# A nanobody against a Roizmanbacteria helix-turn-helix protein

We began with a nanobody of 117 residues, set against the helix-turn-helix type 11 domain-containing protein from Candidatus Roizmanbacteria.

The target: MVTNTARKIQEYLIVHKQVTSKQLSEYLGISRQALFRHLPKLLAEGKIGKIGKPPVVFYQPPQRTYGREPVGNN

The starting binder: QVQLVESGGGLVQAGGSLRLSCAASGIEYDYFLMAWYRQDPGKQRALVARISYFGLTEYDDSVKGRFTISRDNAKNTVHLQMNSLKPEDTAVYYCNAFNFDKGKDYWGQGTQVTVSS

Predicted structure:
């Protein structure tokens, strides 16, 4: 089941591109502990991405949603 | 079948207001970011405003403070309130729906906005 928190994470990353867990927890108004209950499932399902190594890790949207939208017929 | 139908465009004097509306059908509401883009002759479509399902907004710097995007999730409609219009705002405006779960964009046919001096 996709929670409202999970959807909020996905939307935030699409708008803000690359952010830290601190930025995510501050946006959501939840603890880092609570945030980390959501991130592993989203990553495993390919709904969000991650780049970098501890202690500096960024979360981002999946590759397809990164960048500008193309011009043309739809 | 996904359909986006824009309305509310037209001719208005500088300093005036218009309200654009977009009705979406055939989409899964929870996974869509809704947006308005504009297109000038010979240019690519450019983001004007975007709104997420939970109300996170993003605006192009040129429209901040003058335009307001809003969304009714129950009706799956999106609106762009355009105030203090300038001749530079003249363009074709397109409604966009982006399904972030599927990675797919959908586009309306566009509505003309013309601001006369």
């Amino acid at each position: 089941m996709v929670t409202n928190t999970a959807r909020k994470i996905q939307e935030y990353l699409i708008v803000h591109k690359q952010v830290t867990s601190k930025q995510l927890s501050e946006y959501l108004g939840i603890s880092r502990q609570a945030l980390f209950r959501h991130l592993p499932k989203l990553l495993a399902e390919g709904k969000i991405g991650k780049i970098g190594k501890p202690p500096v890790v960024f979360y981002q949207p999946p590759q397809r949603t990164y960048g500008r939208e193309p011009v043309g017929n739809n | 079948q996904v359909q986006l139908v824009e309305s509310g465009g037209g001719l208005v004097q500088a300093g005036g207001s218009l309200r654009l509306s977009c009705a979406a059908s055939g989409i899964e509401y929870d996974y869509f970011l809704m947006a308005w883009y504009r297109q000038d002759p010979g240019k690519q479509r450019a983001l004007v405003a975007r709104i997420s399902y939970f109300g996170l907004t993003e605006y192009d710097d040129s429209v901040k403070g003058r335009f307001t995007i809003s969304r009714d999730n129950a009706k799956n409609t999106v609106h762009l309130q355009m105030n203090s219009l300038k001749p530079e705002d003249t363009a074709v405006y397109y409604c966009n729906a982006f399904n972030f779960d599927k990675g797919k964009d959908y586009w309306g046919q566009g509505t003309q906005v013309t601001v006369s001096s």

Every structure here, and the effect of every change, was predicted by computer rather than measured. Numbering is sequential along each chain, with no antibody scheme.

The binder sat mainly along the target's N-terminal helix. In CDR2, its S52, Y53 and F54 gathered around target E11, L56 lay on a hydrophobic patch, and R50 stood near the like-charged target K17. CDR1 reached target R7 and I14, while CDR3 touched both the helix and the target's loop residues K47 and T65.

## CDR2 and the target's N-terminal helix

The first step was Y53H/L56T. Binder Y53 had a backbone hydrogen bond with target E11, and L56 rested on target Y12, V15 and Y27. Following these changes, the predicted complex was far less stable, so the start remained our working design. No reliable pose emerged, though threonine was perhaps too short and polar for that patch.

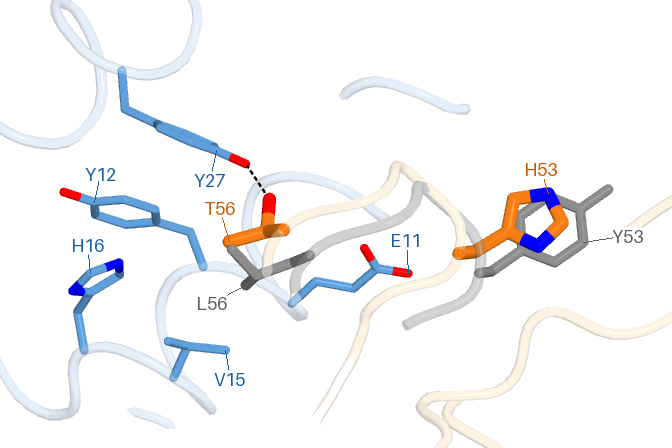
L56T and Y53H near target E11, Y12, V15 and Y27, with old side chains gray, new ones orange and target residues blue. Throughout, dashed lines are the polar contacts of just the one model drawn; the text follows the consensus of the predictions, so the two can differ.

Next came D30W/E58I/G103Q. Binder D30 had a salt bridge with target R7, while E58 and G103 only grazed target V15 and R64, respectively. Assuming the binder acquired all three, the complex was expected to be less stable. The pose was too uncertain to reveal why, and the changes were dropped.

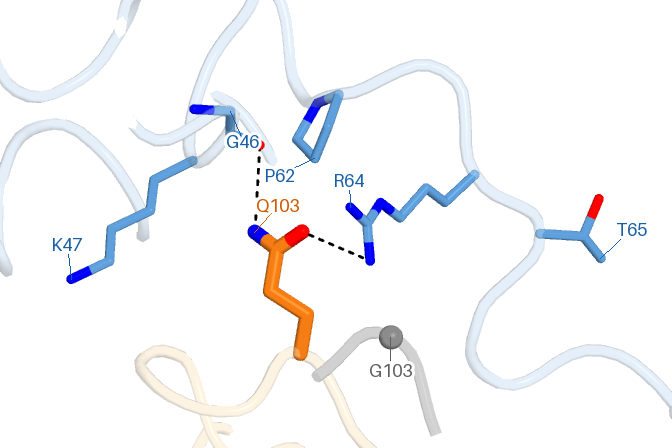
G103Q near target K47, P62 and R64.

The binder was then changed by D30N/F54E/G103R, which revisited two of those positions and replaced a ring lying across target N4, R7, K8 and E11. What followed for predicted binding was impairment. In a shifted pose, binder E54 formed a salt bridge with target R7, N30 had no lasting partner, and R103 merely brushed the target's loops. The new charge pair apparently did not repay what was lost.

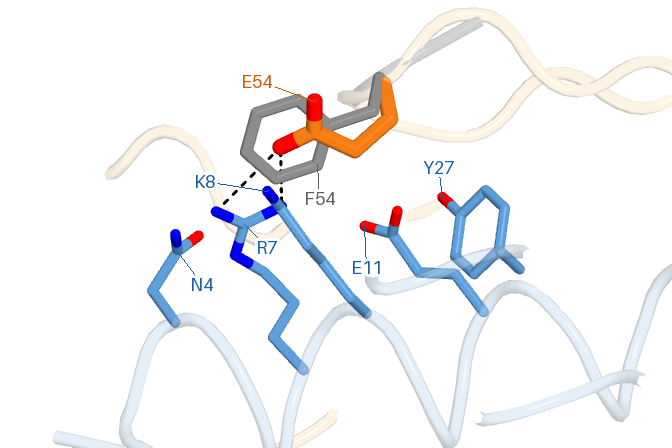
F54E among target N4, R7, K8 and E11, with the old binder laid onto the new pose.

L56I/E58A altered the leucine on target Y12, V15 and Y27 and the glutamate at that patch's edge. Upon these changes, the modelled complex formed less readily, and the working design stood. There was no dependable pose, but isoleucine branches closer to the backbone and may have fitted the patch less well.

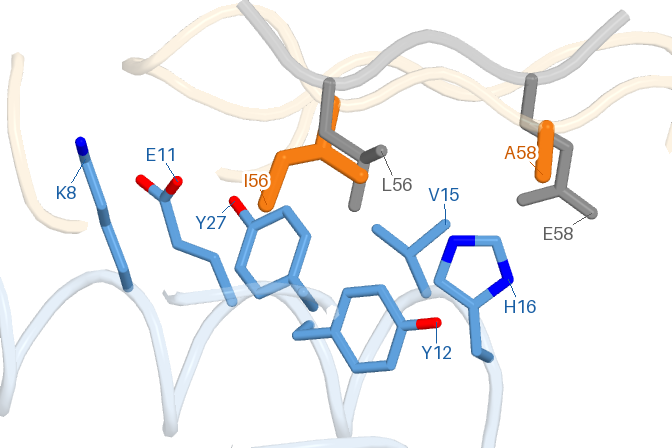
L56I and E58A near target Y12, V15 and Y27.

## CDR3 and the surface around target I14

E28T/F98Y took one binder residue with no regular contact and another that leaned on target T65. For the binder carrying this pair, predicted association was about on par with the working design, which stayed. Binder Y98 now lay on target Y66, and R45 and D105 gained hydrogen bonds to the target's tail. D30 lost target R7, possibly offsetting those gains.

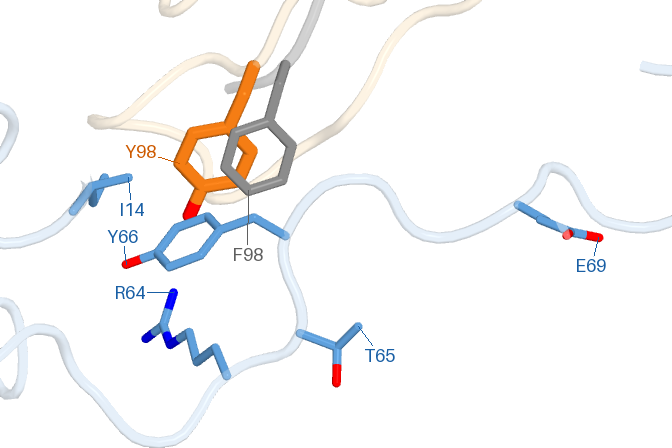
F98Y near target I14, T65 and Y66.

Then came L33G/L56T/F100H. Binder L33 had touched target I14, L56 the hydrophobic patch, and F100 target Q10, E11 and I14. The model said the trio greatly weakened the interface. It offered no trustworthy pose, but giving up three hydrophobic side chains at once plausibly left too little to bury.

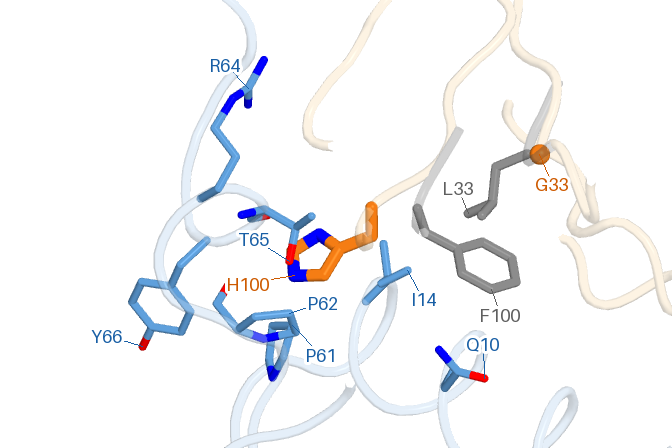
F100H and L33G near target Q10 and I14, with the variant laid onto the earlier design's pose.

F54H/F98Y/F100L replaced three binder phenylalanines, which had rested on the start of the target helix, on T65, and on Q10, E11 and I14, respectively. Following this step, the predicted complex was more stable, and the variant became the working design. The pose moved: binder H54 hydrogen-bonded to target N4 and E11, Y98 met I14 and Y66, and L100 met R7 and E11. Binder D101 switched its salt bridge from target K47 to R7, which D30 released. Histidine may suit that polar stretch of helix, but no single change could be credited.

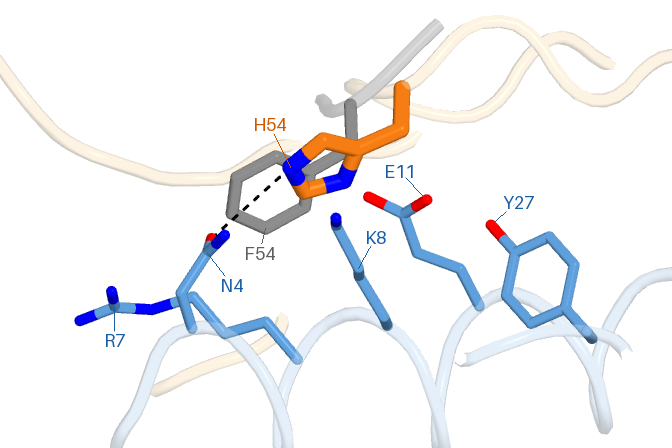
F54H among target N4, R7, K8 and E11.

From there, Y31H/L100S altered two binder residues lying against target R7, the leucine also touching E11. Assuming the binder took both, the complex was expected to be much less stable. Binder H31 still reached target R7, but S100 only skimmed Q10 and I14, suggesting that serine was too small and polar to replace leucine.

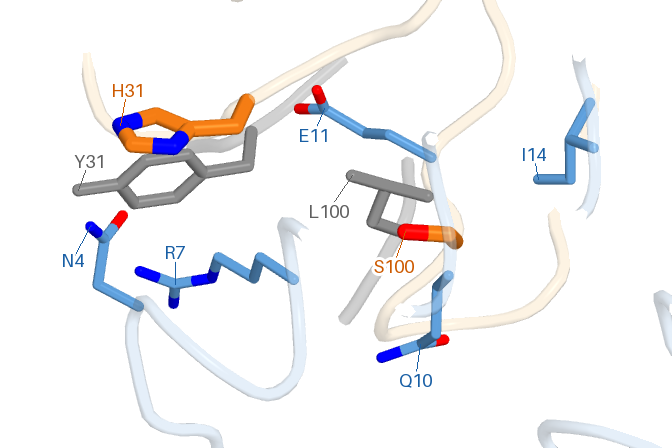
L100S and Y31H near target R7, Q10, E11 and I14.

The binder was next changed by S52D/L100G/D101E. Its S52 had hydrogen-bonded to target E11, L100 had covered R7 and E11, and D101 had held R7 by a salt bridge and K47 by a backbone hydrogen bond. What followed was a large impairment of predicted binding, with no clear pose. Aspartate may have repelled target E11, and glycine offered no side chain for packing.

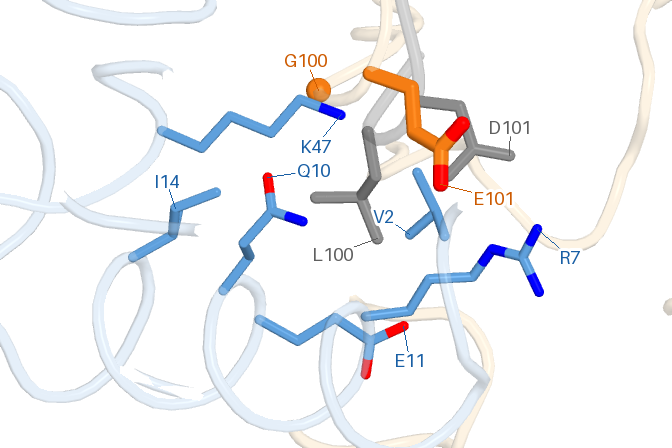
D101E and L100G near target R7, E11 and K47, with the variant laid onto the earlier design's pose.

## The contacts along target R7, E11 and I14

S52T/Y53F concerned two binder residues hydrogen-bonded to target E11, the tyrosine by a backbone bond. Upon these changes, the modelled complex formed more readily, and both were carried forward. Binder T52 kept its hydrogen bond, F53 hardly touched E11, and Y98 left target I14. These contacts did not explain the gain.

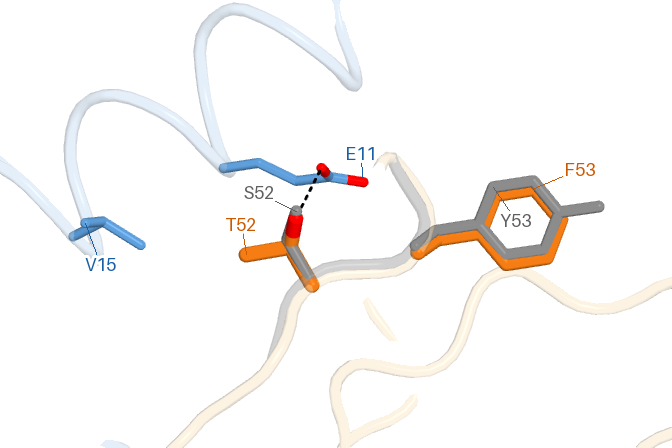
S52T and Y53F beside target E11 and V15.

In Y31F/T52S/D101N, binder Y31 had been hydrogen-bonded to target R7, T52 to E11, and D101 had linked R7 and K47. For the binder carrying these changes, predicted association was strongly disfavored relative to the working design. Binder S52 still bonded to target E11, but F31 only rested against R7 and V2, and N101 against V2. Losing the charge pair with R7 was a likely cost.

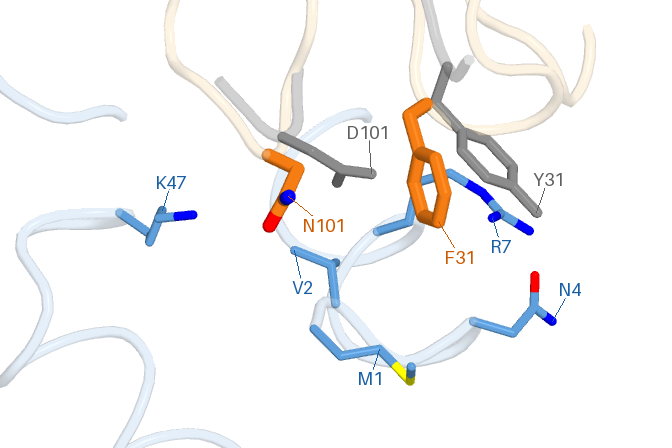
D101N and Y31F near target V2, R7 and K47.

Y29F/L33V paired a binder tyrosine that had no steady partner with the leucine on target I14. The model said this left the interface about as strong, so the working design stayed. The pose shifted, with binder F29 still free and V33 still on target I14. A smaller hydrophobic side chain seemed sufficient there.

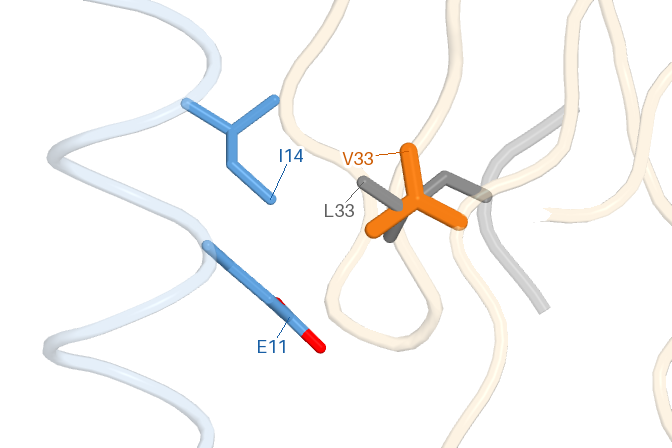
L33V beside target E11 and I14.

Y31N/L33V/G103L involved that same leucine, the tyrosine bonded to target R7, and a glycine with no lasting contact. Following this step, the predicted complex was more stable, and all three changes entered the working design. In an adjusted pose, binder L103 lay against target K47, V33 kept I14, N31 grazed R7, and Y98 moved from Y66 to I14 and R64. Leucine against lysine's hydrocarbon stem may have helped, though that change was never isolated.

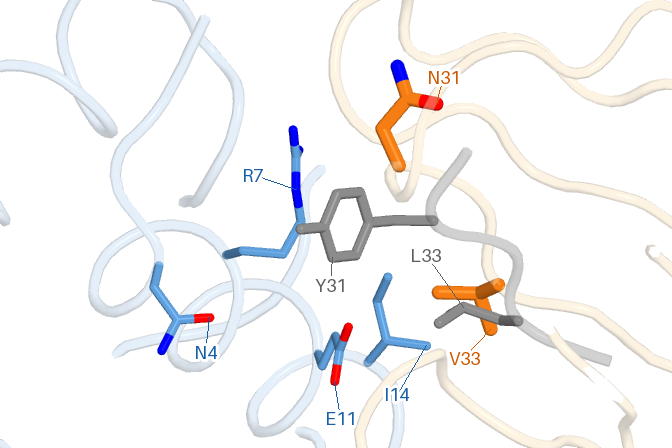
L33V and Y31N near target R7, E11 and I14.

## The charged rim and its neighbors

Next was N31Y/E58Y/L100H. Binder N31 had brushed target R7, E58 had a salt bridge with K17, and L100 sat on R7 and Q10. Assuming the binder acquired these changes, the complex was expected to be far less stable. The pose moved, with binder Y31 on target R7, H100 hydrogen-bonded to Q10, and Y58 on N74. Those contacts probably did not compensate for the lost salt bridge and for binder L103 leaving target K47.

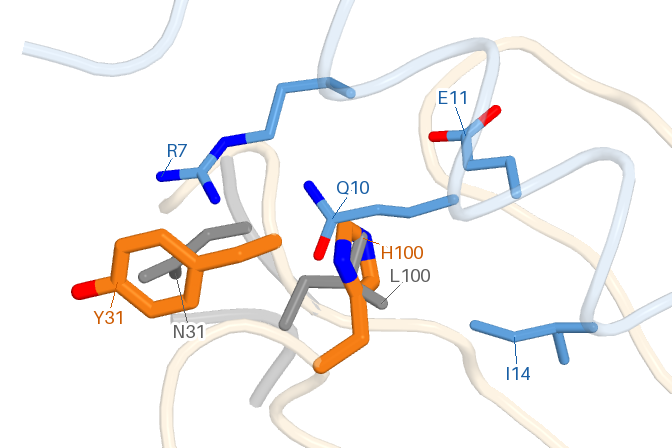
L100H and N31Y near target R7, Q10 and I14.

The binder was then changed by D30G/R50E/L56I. Its D30 had scarcely touched target R7, R50 lay on I14 near the positive K17 and R64, and L56 covered E11 and the hydrophobic patch. What followed for computed binding was impairment, despite removal of the like-charge pairing. Binder G30 and I56 kept the old contacts, but E50 sat on target V15 instead of I14, and E58 lost target K17. Reversing the charge may have disturbed that nearby salt bridge.

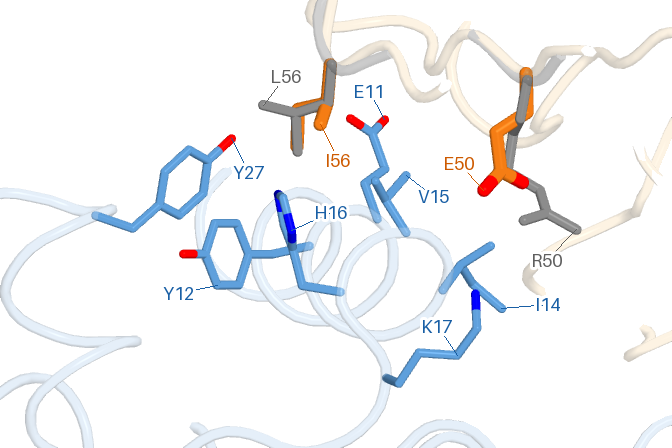
L56I and R50E near target Y12, I14, V15, K17 and Y27.

E28I/H54F/T57I took an unengaged binder glutamate, the histidine bonded to target N4 and E11, and a threonine skimming V15. Upon these changes, the modelled complex formed about as readily, and they were not kept. Binder I28 and I57 added no contacts, while F54 covered the same stretch without histidine's side-chain hydrogen bonds. A flat ring there perhaps mattered more than those bonds.

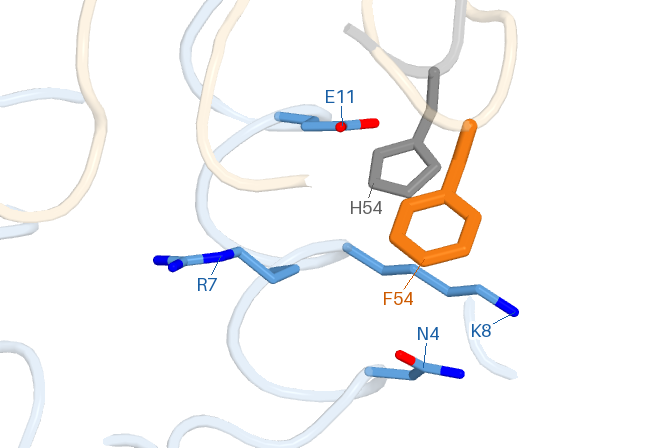
H54F among target N4, R7, K8 and E11.

E58W/D105Q replaced the binder's salt-bridge partners for target K17 and R64. For the binder carrying this pair, predicted association was disfavored relative to the working design. As the pose shifted, binder W58 only brushed target V15 and Q105 found no stable partner. That suggested at least one of the charge pairs was useful.

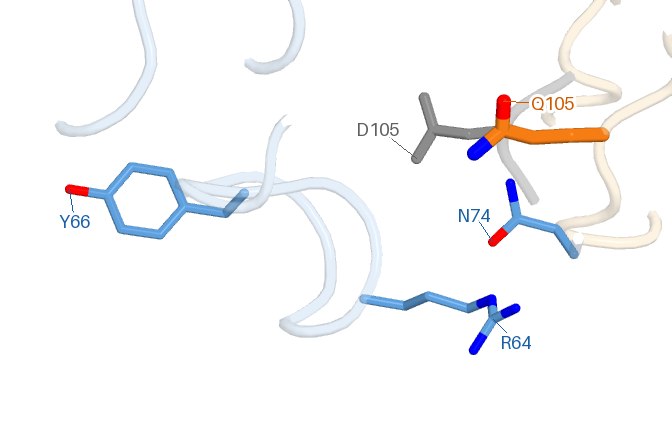
D105Q near target R64, Y66 and N74.

In L100W/D101R/D105N, binder L100 had rested on target R7 and Q10, D101 had salt bridges with R7 and K47, and D105 had one with R64. The model said these changes greatly weakened the interface. In an altered pose, binder W100 still lay on the helix, but R101 touched target V2 and N105 touched P70. The salt bridges were gone, and arginine was probably unwelcome on so positive a surface.

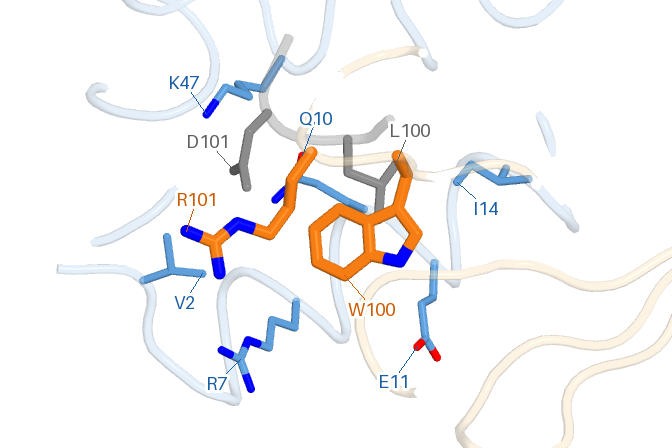
L100W and D101R near target V2, R7, Q10 and K47.

## The interface as a whole

The best design overall carried Y31N/L33V/S52T/Y53F/F54H/F98Y/F100L/G103L. Its predicted interface was far better than the starting one and was modelled with confidence.

Its sequence: QVQLVESGGGLVQAGGSLRLSCAASGIEYDNFVMAWYRQDPGKQRALVARITFHGLTEYDDSVKGRFTISRDNAKNTVHLQMNSLKPEDTAVYYCNAYNLDKLKDYWGQGTQVTVSS

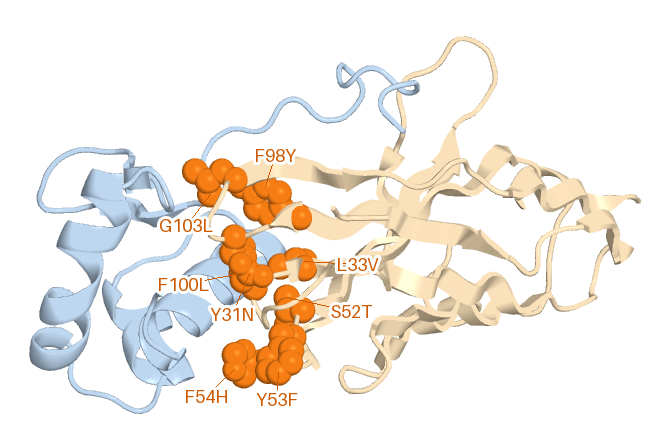
The whole final complex, with the target pale blue, the binder pale orange and the side chains that differ from the start as orange spheres.

So what did this target want from a binder? Along its helix, the predictions favored a small hydroxyl side chain at binder position 52 for target E11, a flat ring at 54, and leucine at 56 for target Y12, V15 and Y27. Target I14 accepted leucine or valine at binder position 33, with R50 and Y98 alongside. The favored design also placed leucine at 100, against target R7 and Q10, and at 103, against target K47.

Around the positive rim, the predictions favored acidic binder residues: E58 for target K17, D101 for R7 and K47, and D105 for R64. Because changes always came in groups, each preference is an inference. With that caution, the predictions argued against adding acids at binder positions 50, 52 or 54, putting threonine or isoleucine at 56, placing tiny or polar residues at 100, and giving up the rim's salt bridges.